Scientist: The target is a DUF2087 domain-containing protein from Rhodococcus: MAVTITAQPRSPIAWAALLFDSRLPADVKVVGAFLAERADDELVSTPGIAAIQAATELKEWRVIRALHDLQLAGYVVKLASAKPFQTDSHDAYRLEAPSR

The starting binder is a nanobody: QWQLVESGGGLVQAGGSLRLSCTASGRTLSEYLNGWYRQTAGNEREWVAYIFPDGIISYADSVKGRFTISRDNAKNTVYLQMNSLKPEDTAVYYCAAFDPDDDDDDDDDSDSSWGQGTPVTVSS

Backbone model:
Amino acid sequence: MAVTITAQPRSPIAWAALLFDSRLPADVKVVGAFLAERADDELVSTPGIAAIQAATELKEWRVIRALHDLQLAGYVVKLASAKPFQTDSHDAYRLEAPSR
Amino acid sequence: QWQLVESGGGLVQAGGSLRLSCTASGRTLSEYLNGWYRQTAGNEREWVAYIFPDGIISYADSVKGRFTISRDNAKNTVYLQMNSLKPEDTAVYYCAAFDPDDDDDDDDDSDSSWGQGTPVTVSS
């Protein structure tokens, strides 16, 4: 059975349910949960490292590692960065279901 | 025994560029999370850039688009290319290496993971 067809998230809550069913570590799941809380109608979350640190109380490198792990596991796609002269240049992440 | 040695700091005009280097002896830098931090007088060190063992890179918002971290494994060296420098970039810059698998992180900021610092002054 090809399950990848049914893995597309329909909402941030549905995406978070997929993440919490994974075997990823707790700090990765907590960072992902915060991304889901801040996601817009297009499932894009742009909170910035400082906001994630404040919400999770993780050190900055652990937040960065968690975002990296989410990306490698297929839970987010990092979107192209804004131009350098932008007043708000936080990285944007689109929530996605892993293809497996 | 393990040592991190920074170089490349100095005085530069606003809008100018500097390249910092951090060379390790005793350990292979590419097996560690490598980072640059900076510190102004009376403040705590703040994160600037990281490069992970698998080559993933991240920057603080204040330096995105102006600074580039890179690593040369053959020279066991991490670089920070700083372009479009501003007076607010004036600080002592430290390189650091952290074990990304260390789970006792309340004590993970030992001074043995840090270089001695290289001062950068950006004049207006």

Where do they meet?

Colleague: Mainly along a target helix bearing Glu60, Trp61, Arg62, Ile64, Arg65 and His68, with Lys59 just before it. The binder's CDR1, CDR2 and framework cover the hydrophobic part, while its acidic CDR3 faces the positive charges. Numbering is sequential along each chain, with no antibody scheme. Structures and outcomes alike are computed predictions, with nothing measured in a lab.

Scientist: Binder Phe52 rests against target Ile64 and Arg65, and binder Asp108 forms a salt bridge with target Lys59. What does F52Q/D108N do to the strength of the complex?

Colleague: It is predicted to weaken it, so the starting design remains the incumbent, our best so far. The variant cannot be placed reliably. Losing either the aromatic surface or the charge could be responsible.

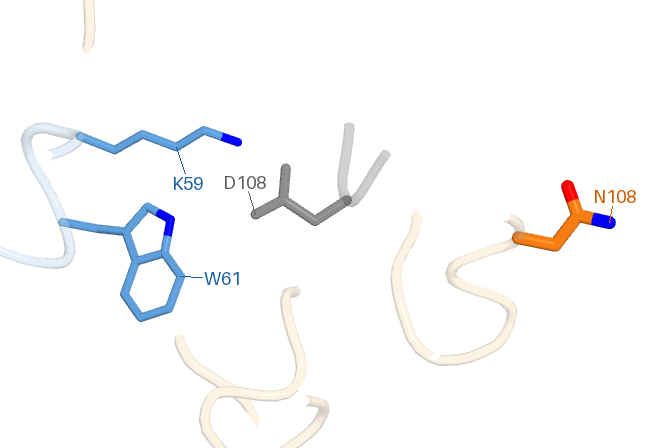
D108N overlaid on the earlier pose near target Lys59 and Trp61, with the old side chain gray, the new one orange and target residues blue. The close-ups each come from a single predicted structure, whose polar contacts are dashed; the text goes by what most predictions agree on, which may be fewer bonds.

Scientist: Binder Asp54 grazes target His68, while binder Asp105 has a backbone hydrogen bond with target Lys59 and a salt bridge to Arg62. Does D54F/D105W make a better or a worse binder?

Colleague: A worse one, by prediction, with no dependable binding geometry. Two bulky rings replacing acids may suit this basic surface poorly.

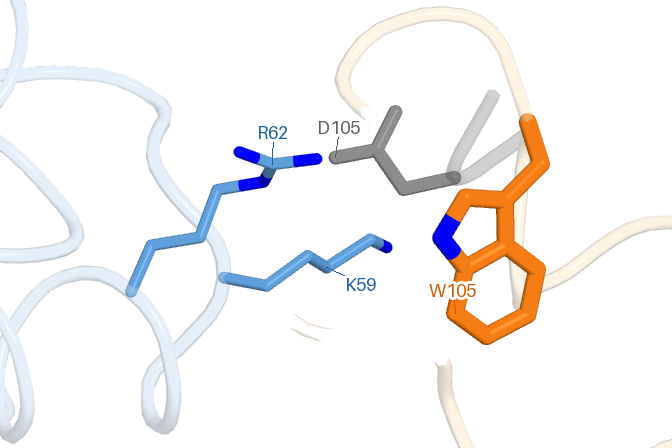
D105W beside target Lys59 and Arg62.

Scientist: F52V/D101S changes the binder's ring against target Ile64 and Arg65, and an aspartate paired with that same arginine. Is it expected to enhance or reduce affinity?

Colleague: To reduce it. The pose is uncertain, though stripping two partners from target Arg65 is a plausible cause.

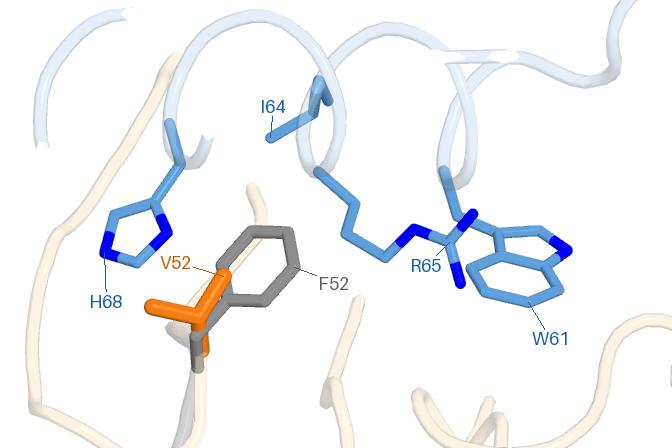
F52V among target Trp61, Ile64, Arg65 and His68.

Scientist: Binder Leu33 leans on target Trp61, and binder Asp54 just reaches target His68. Does L33Y/D54G cost us anything in binding?

Colleague: Yes, predicted binding is lost, and no trustworthy arrangement emerges. Tyrosine may crowd the tryptophan, or glycine may loosen CDR2.

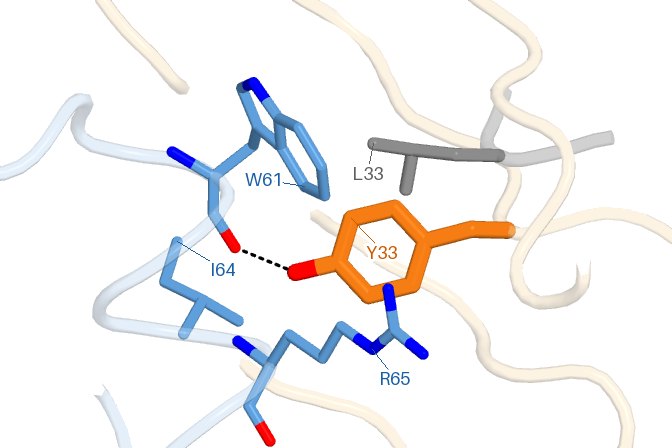
L33Y near target Trp61, Ile64 and Arg65.

Scientist: Binder Asp103 only brushes target Arg62. Does D103A reduce affinity?

Colleague: No, predicted affinity seems steady, and the incumbent stays. Alanine brushes the same arginine, so this acid looks dispensable. The salt bridges from binder Asp105 and Asp108 also disappear, without evident cost.

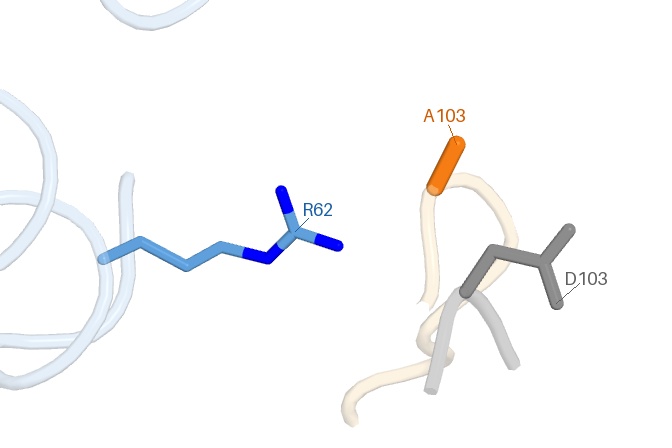
D103A beside target Arg62.

Scientist: L33V/D103A combines that swap near target Arg62 with a shorter replacement for the leucine on target Trp61. What does it do to the strength of the complex?

Colleague: It strengthens it greatly in the prediction, and this variant becomes the incumbent. Binder Val33 still meets target Trp61, but the pose shifts: binder Phe52 leaves target Ile64, and binder Lys86 reaches target Phe85. Since D103A alone changes little, L33V probably drives the gain, perhaps by letting the binder settle differently around the tryptophan.

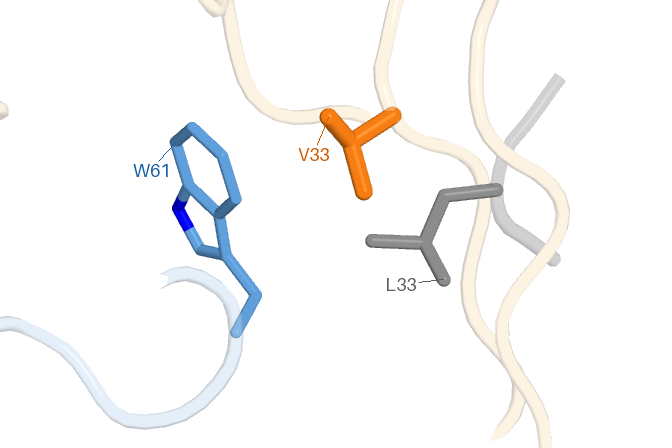
L33V against target Trp61.

Scientist: In this incumbent, binder Asp99 lightly touches target Trp61 and Arg62. Could you assess whether D99V makes it better or worse?

Colleague: Neither; it is predicted to stay comparable, and the swap is not kept. Valine skims only the tryptophan. A backbone hydrogen bond to target Arg62 passes from binder Asp102 to Asp101, suggesting that the loop can adjust.

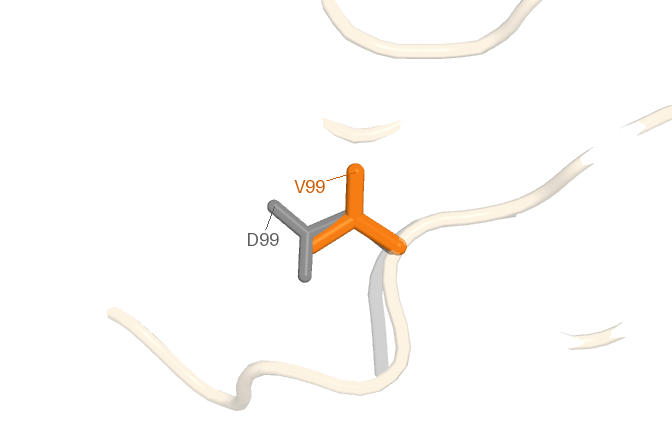
D99V, with no target residue close enough to draw.

Scientist: Binder Pro100 makes a backbone hydrogen bond to target Arg62. Binder Asp105 lies against target Lys59 and Arg62, pairing with the latter's charge. Is P100M/D105M expected to enhance or reduce affinity?

Colleague: It is expected to reduce it. In a shifted pose, binder Met100 meets target Arg65, and binder Met105 meets target Asp27, Leu58 and Arg62. That packing apparently fails to replace the polar bonds or proline's rigidity.

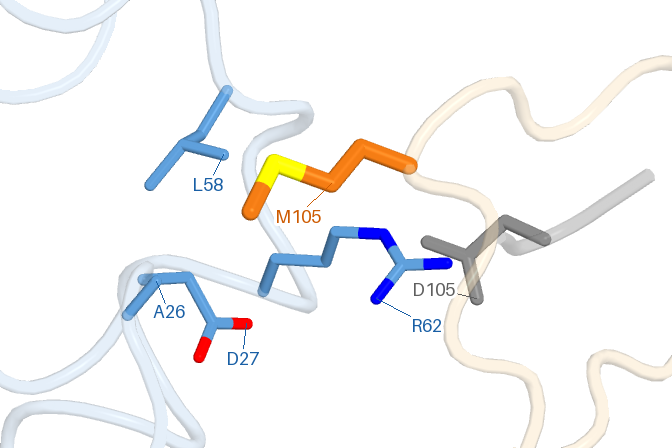
D105M near target Ala26, Asp27, Leu58 and Arg62, with the old binder overlaid on the new pose.

Scientist: Binder Asp108 now hydrogen-bonds to target Trp61. Does D108G cost any binding?

Colleague: Yes, modelled binding falls. Glycine has no lasting contact, the pose moves, and binder Asp105 loses its salt bridge to target Arg62. The missing hydrogen bond and a floppier CDR3 could both contribute.

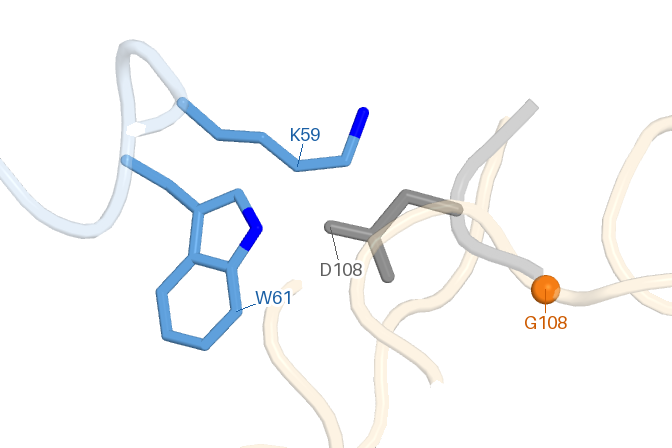
D108G near target Lys59 and Trp61.

Scientist: Binder Ser58 grazes target Ile64, as binder Asp99 does target Trp61 and Arg62. Does S58G/D99N reduce affinity?

Colleague: Yes, computed affinity seems to decrease. The glycine still grazes the isoleucine and the asparagine the tryptophan, but the binder shifts and its Pro100 loses the bond to target Arg62. Because position 99 tolerates valine, I suspect the glycine, although neither swap is isolated.

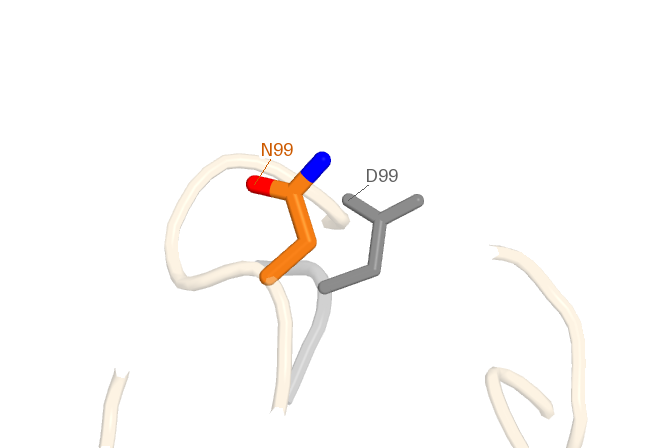
D99N, with no target residue near enough to appear.

Scientist: Binder Val33 sits against target Trp61, and binder Asp54 now forms a salt bridge with target Arg65. What does V33K/D54S do to the strength of the complex?

Colleague: It weakens it severely in the prediction, leaving no credible pose. Lysine brings a long, charged chain to a hydrophobic contact, while serine removes the arginine's charge partner. Either could hurt.

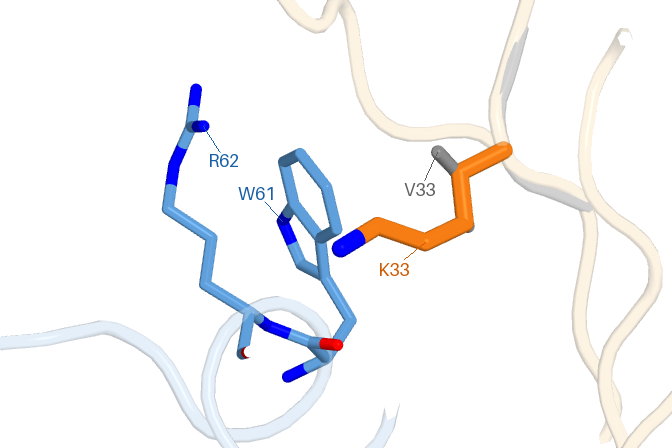
V33K overlaid on the earlier pose near target Trp61 and Arg62.

Scientist: Binder Asp109 has a salt bridge to target Lys59. Does D109L give a better or a worse binder?

Colleague: Neither; predicted binding is comparable, and the incumbent stands. Leucine finds no stable partner, so that bridge seems to add little, as is common for charge pairs exposed to water.

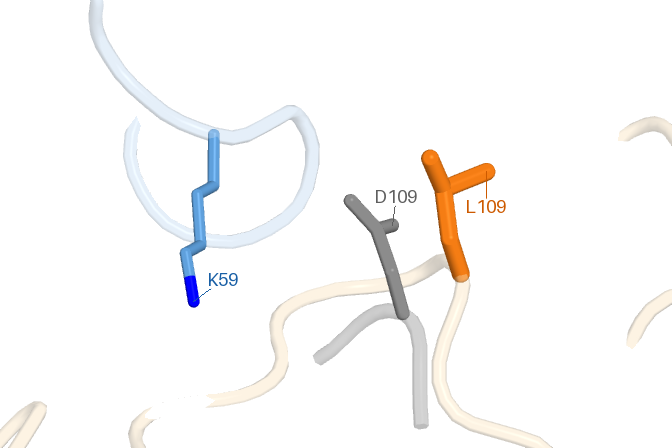
D109L near target Lys59.

Scientist: Binder Phe52 now lies against target Trp61 and Arg65. Is F52D expected to be affinity-enhancing or affinity-reducing?

Colleague: Expected to be strongly reducing. Aspartate gains a salt bridge to the arginine but gives up the tryptophan, and the pose shifts. The ring's broad contact with both side chains appears to be worth much more than a matching charge.

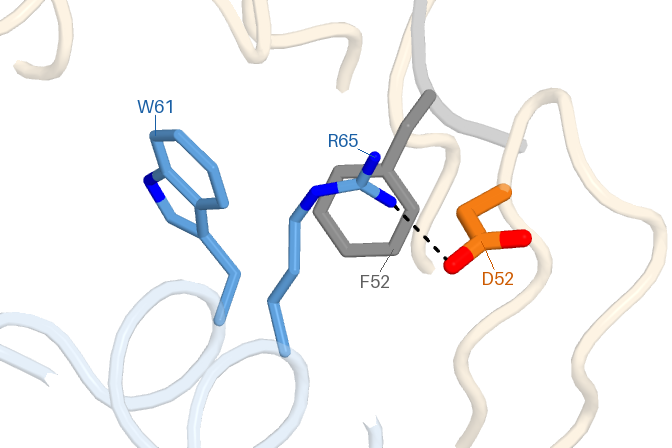
F52D beside target Trp61 and Arg65.

Scientist: V33M replaces the binder's valine against target Trp61 with methionine. Does that cost us anything?

Colleague: Yes, a great deal of predicted binding. Methionine still contacts the tryptophan, but the binder moves and regains some starting contacts, including its Trp47 with target Ile49 and its Tyr50 with target Glu60. Along with the leucine, tyrosine and lysine results, this suggests that longer side chains obstruct the fit valine allows.

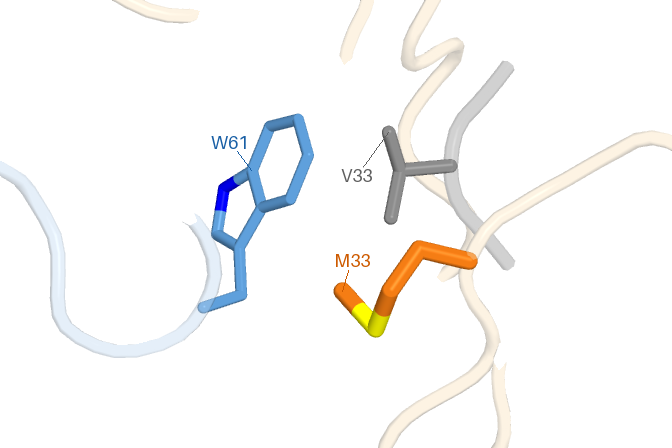
V33M against target Trp61.

Scientist: Binder Ile56 touches target His68, while binder Asp107 has no consistent target partner. Does I56V/D107E reduce affinity?

Colleague: No, predicted affinity seems to increase, and both swaps enter the incumbent. Binder Val56 contacts target Arg65 as well as His68, whereas binder Glu107 remains unengaged. That points toward a better fit for valine, though an indirect contribution from glutamate is possible.

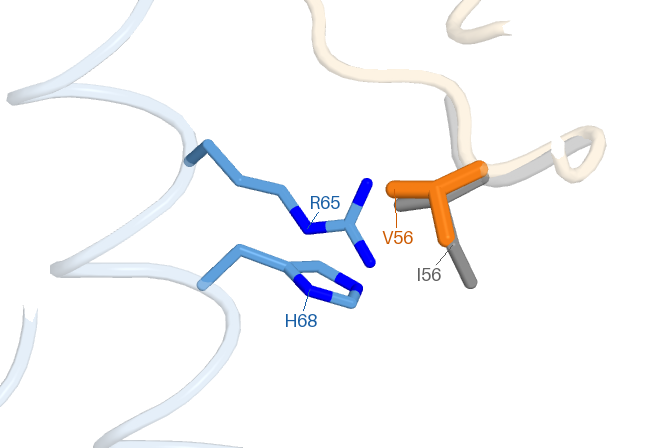
I56V beside target Arg65 and His68.

Scientist: Binder Ser58 makes only glancing contact with target Ile64. What does S58V do to the strength of the complex?

Colleague: It is predicted to strengthen it, giving a new incumbent. Valine nestles against target Ile64 and His68. The added nonpolar contact probably outweighs the loss of a hydrogen bond between binder Tyr50 and target Glu60.

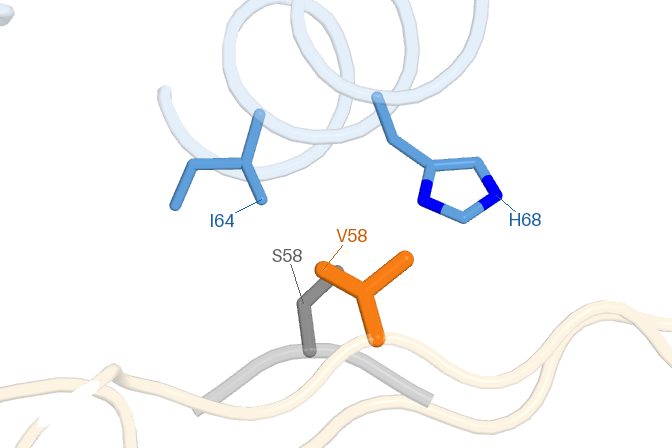
S58V beside target Ile64 and His68.

Scientist: Binder Phe52 covers target Trp61 and Arg65, and binder Asp108 hydrogen-bonds to that tryptophan. Would you judge F52D/D108I a better or a worse binder?

Colleague: A far worse one, as modelled. Binder Asp52 pairs with target Arg65 while binder Asp54 loses that pairing, and binder Ile108 scarcely reaches target Lys59. Losing the ring may be explanation enough, given F52D alone, but the lost hydrogen bond could add to it.

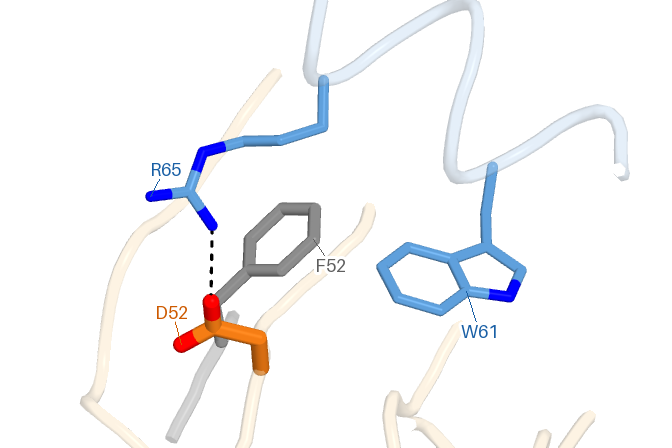
F52D near target Trp61 and Arg65.

Scientist: Which design is best overall?

Colleague: The one carrying L33V/I56V/S58V/D103A/D107E. It has a confidently modelled interface and is predicted to bind far better than the start.

Its sequence is: QWQLVESGGGLVQAGGSLRLSCTASGRTLSEYVNGWYRQTAGNEREWVAYIFPDGVIVYADSVKGRFTISRDNAKNTVYLQMNSLKPEDTAVYYCAAFDPDDADDDEDDSDSSWGQGTPVTVSS

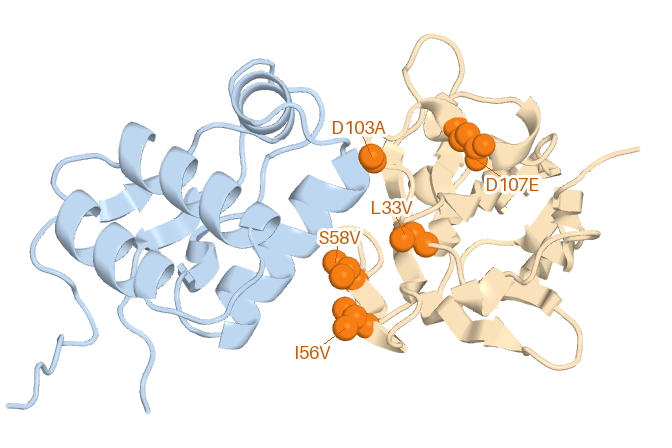
The final complex, with the target pale blue, the binder pale orange and side chains that differ from the start as orange spheres.

Scientist: So what does this target want from a binder?

Colleague: The predictions favor a closely fitted hydrophobic face over target Trp61, Ile64, Arg65 and His68. On the binder, that means a compact valine at 33, an aromatic ring at 52 and a small nonpolar side chain at 58, probably with valine at 56 too. Binder Trp47, Tyr50 and Phe98 complete that face, though no variant tests them.

Around it, they favor polar partners: binder Asp54 for target Arg65, binder Asp105 and the Pro100 backbone for target Arg62, and binder Asp108 for target Trp61. Of those, only Asp108 is tested alone. The binder's acids at 99, 103 and 109 each look replaceable.

They argue against a long side chain at binder position 33, glycine at 108 and possibly 58, and trading the ring at 52 for a charge, even one that forms a salt bridge.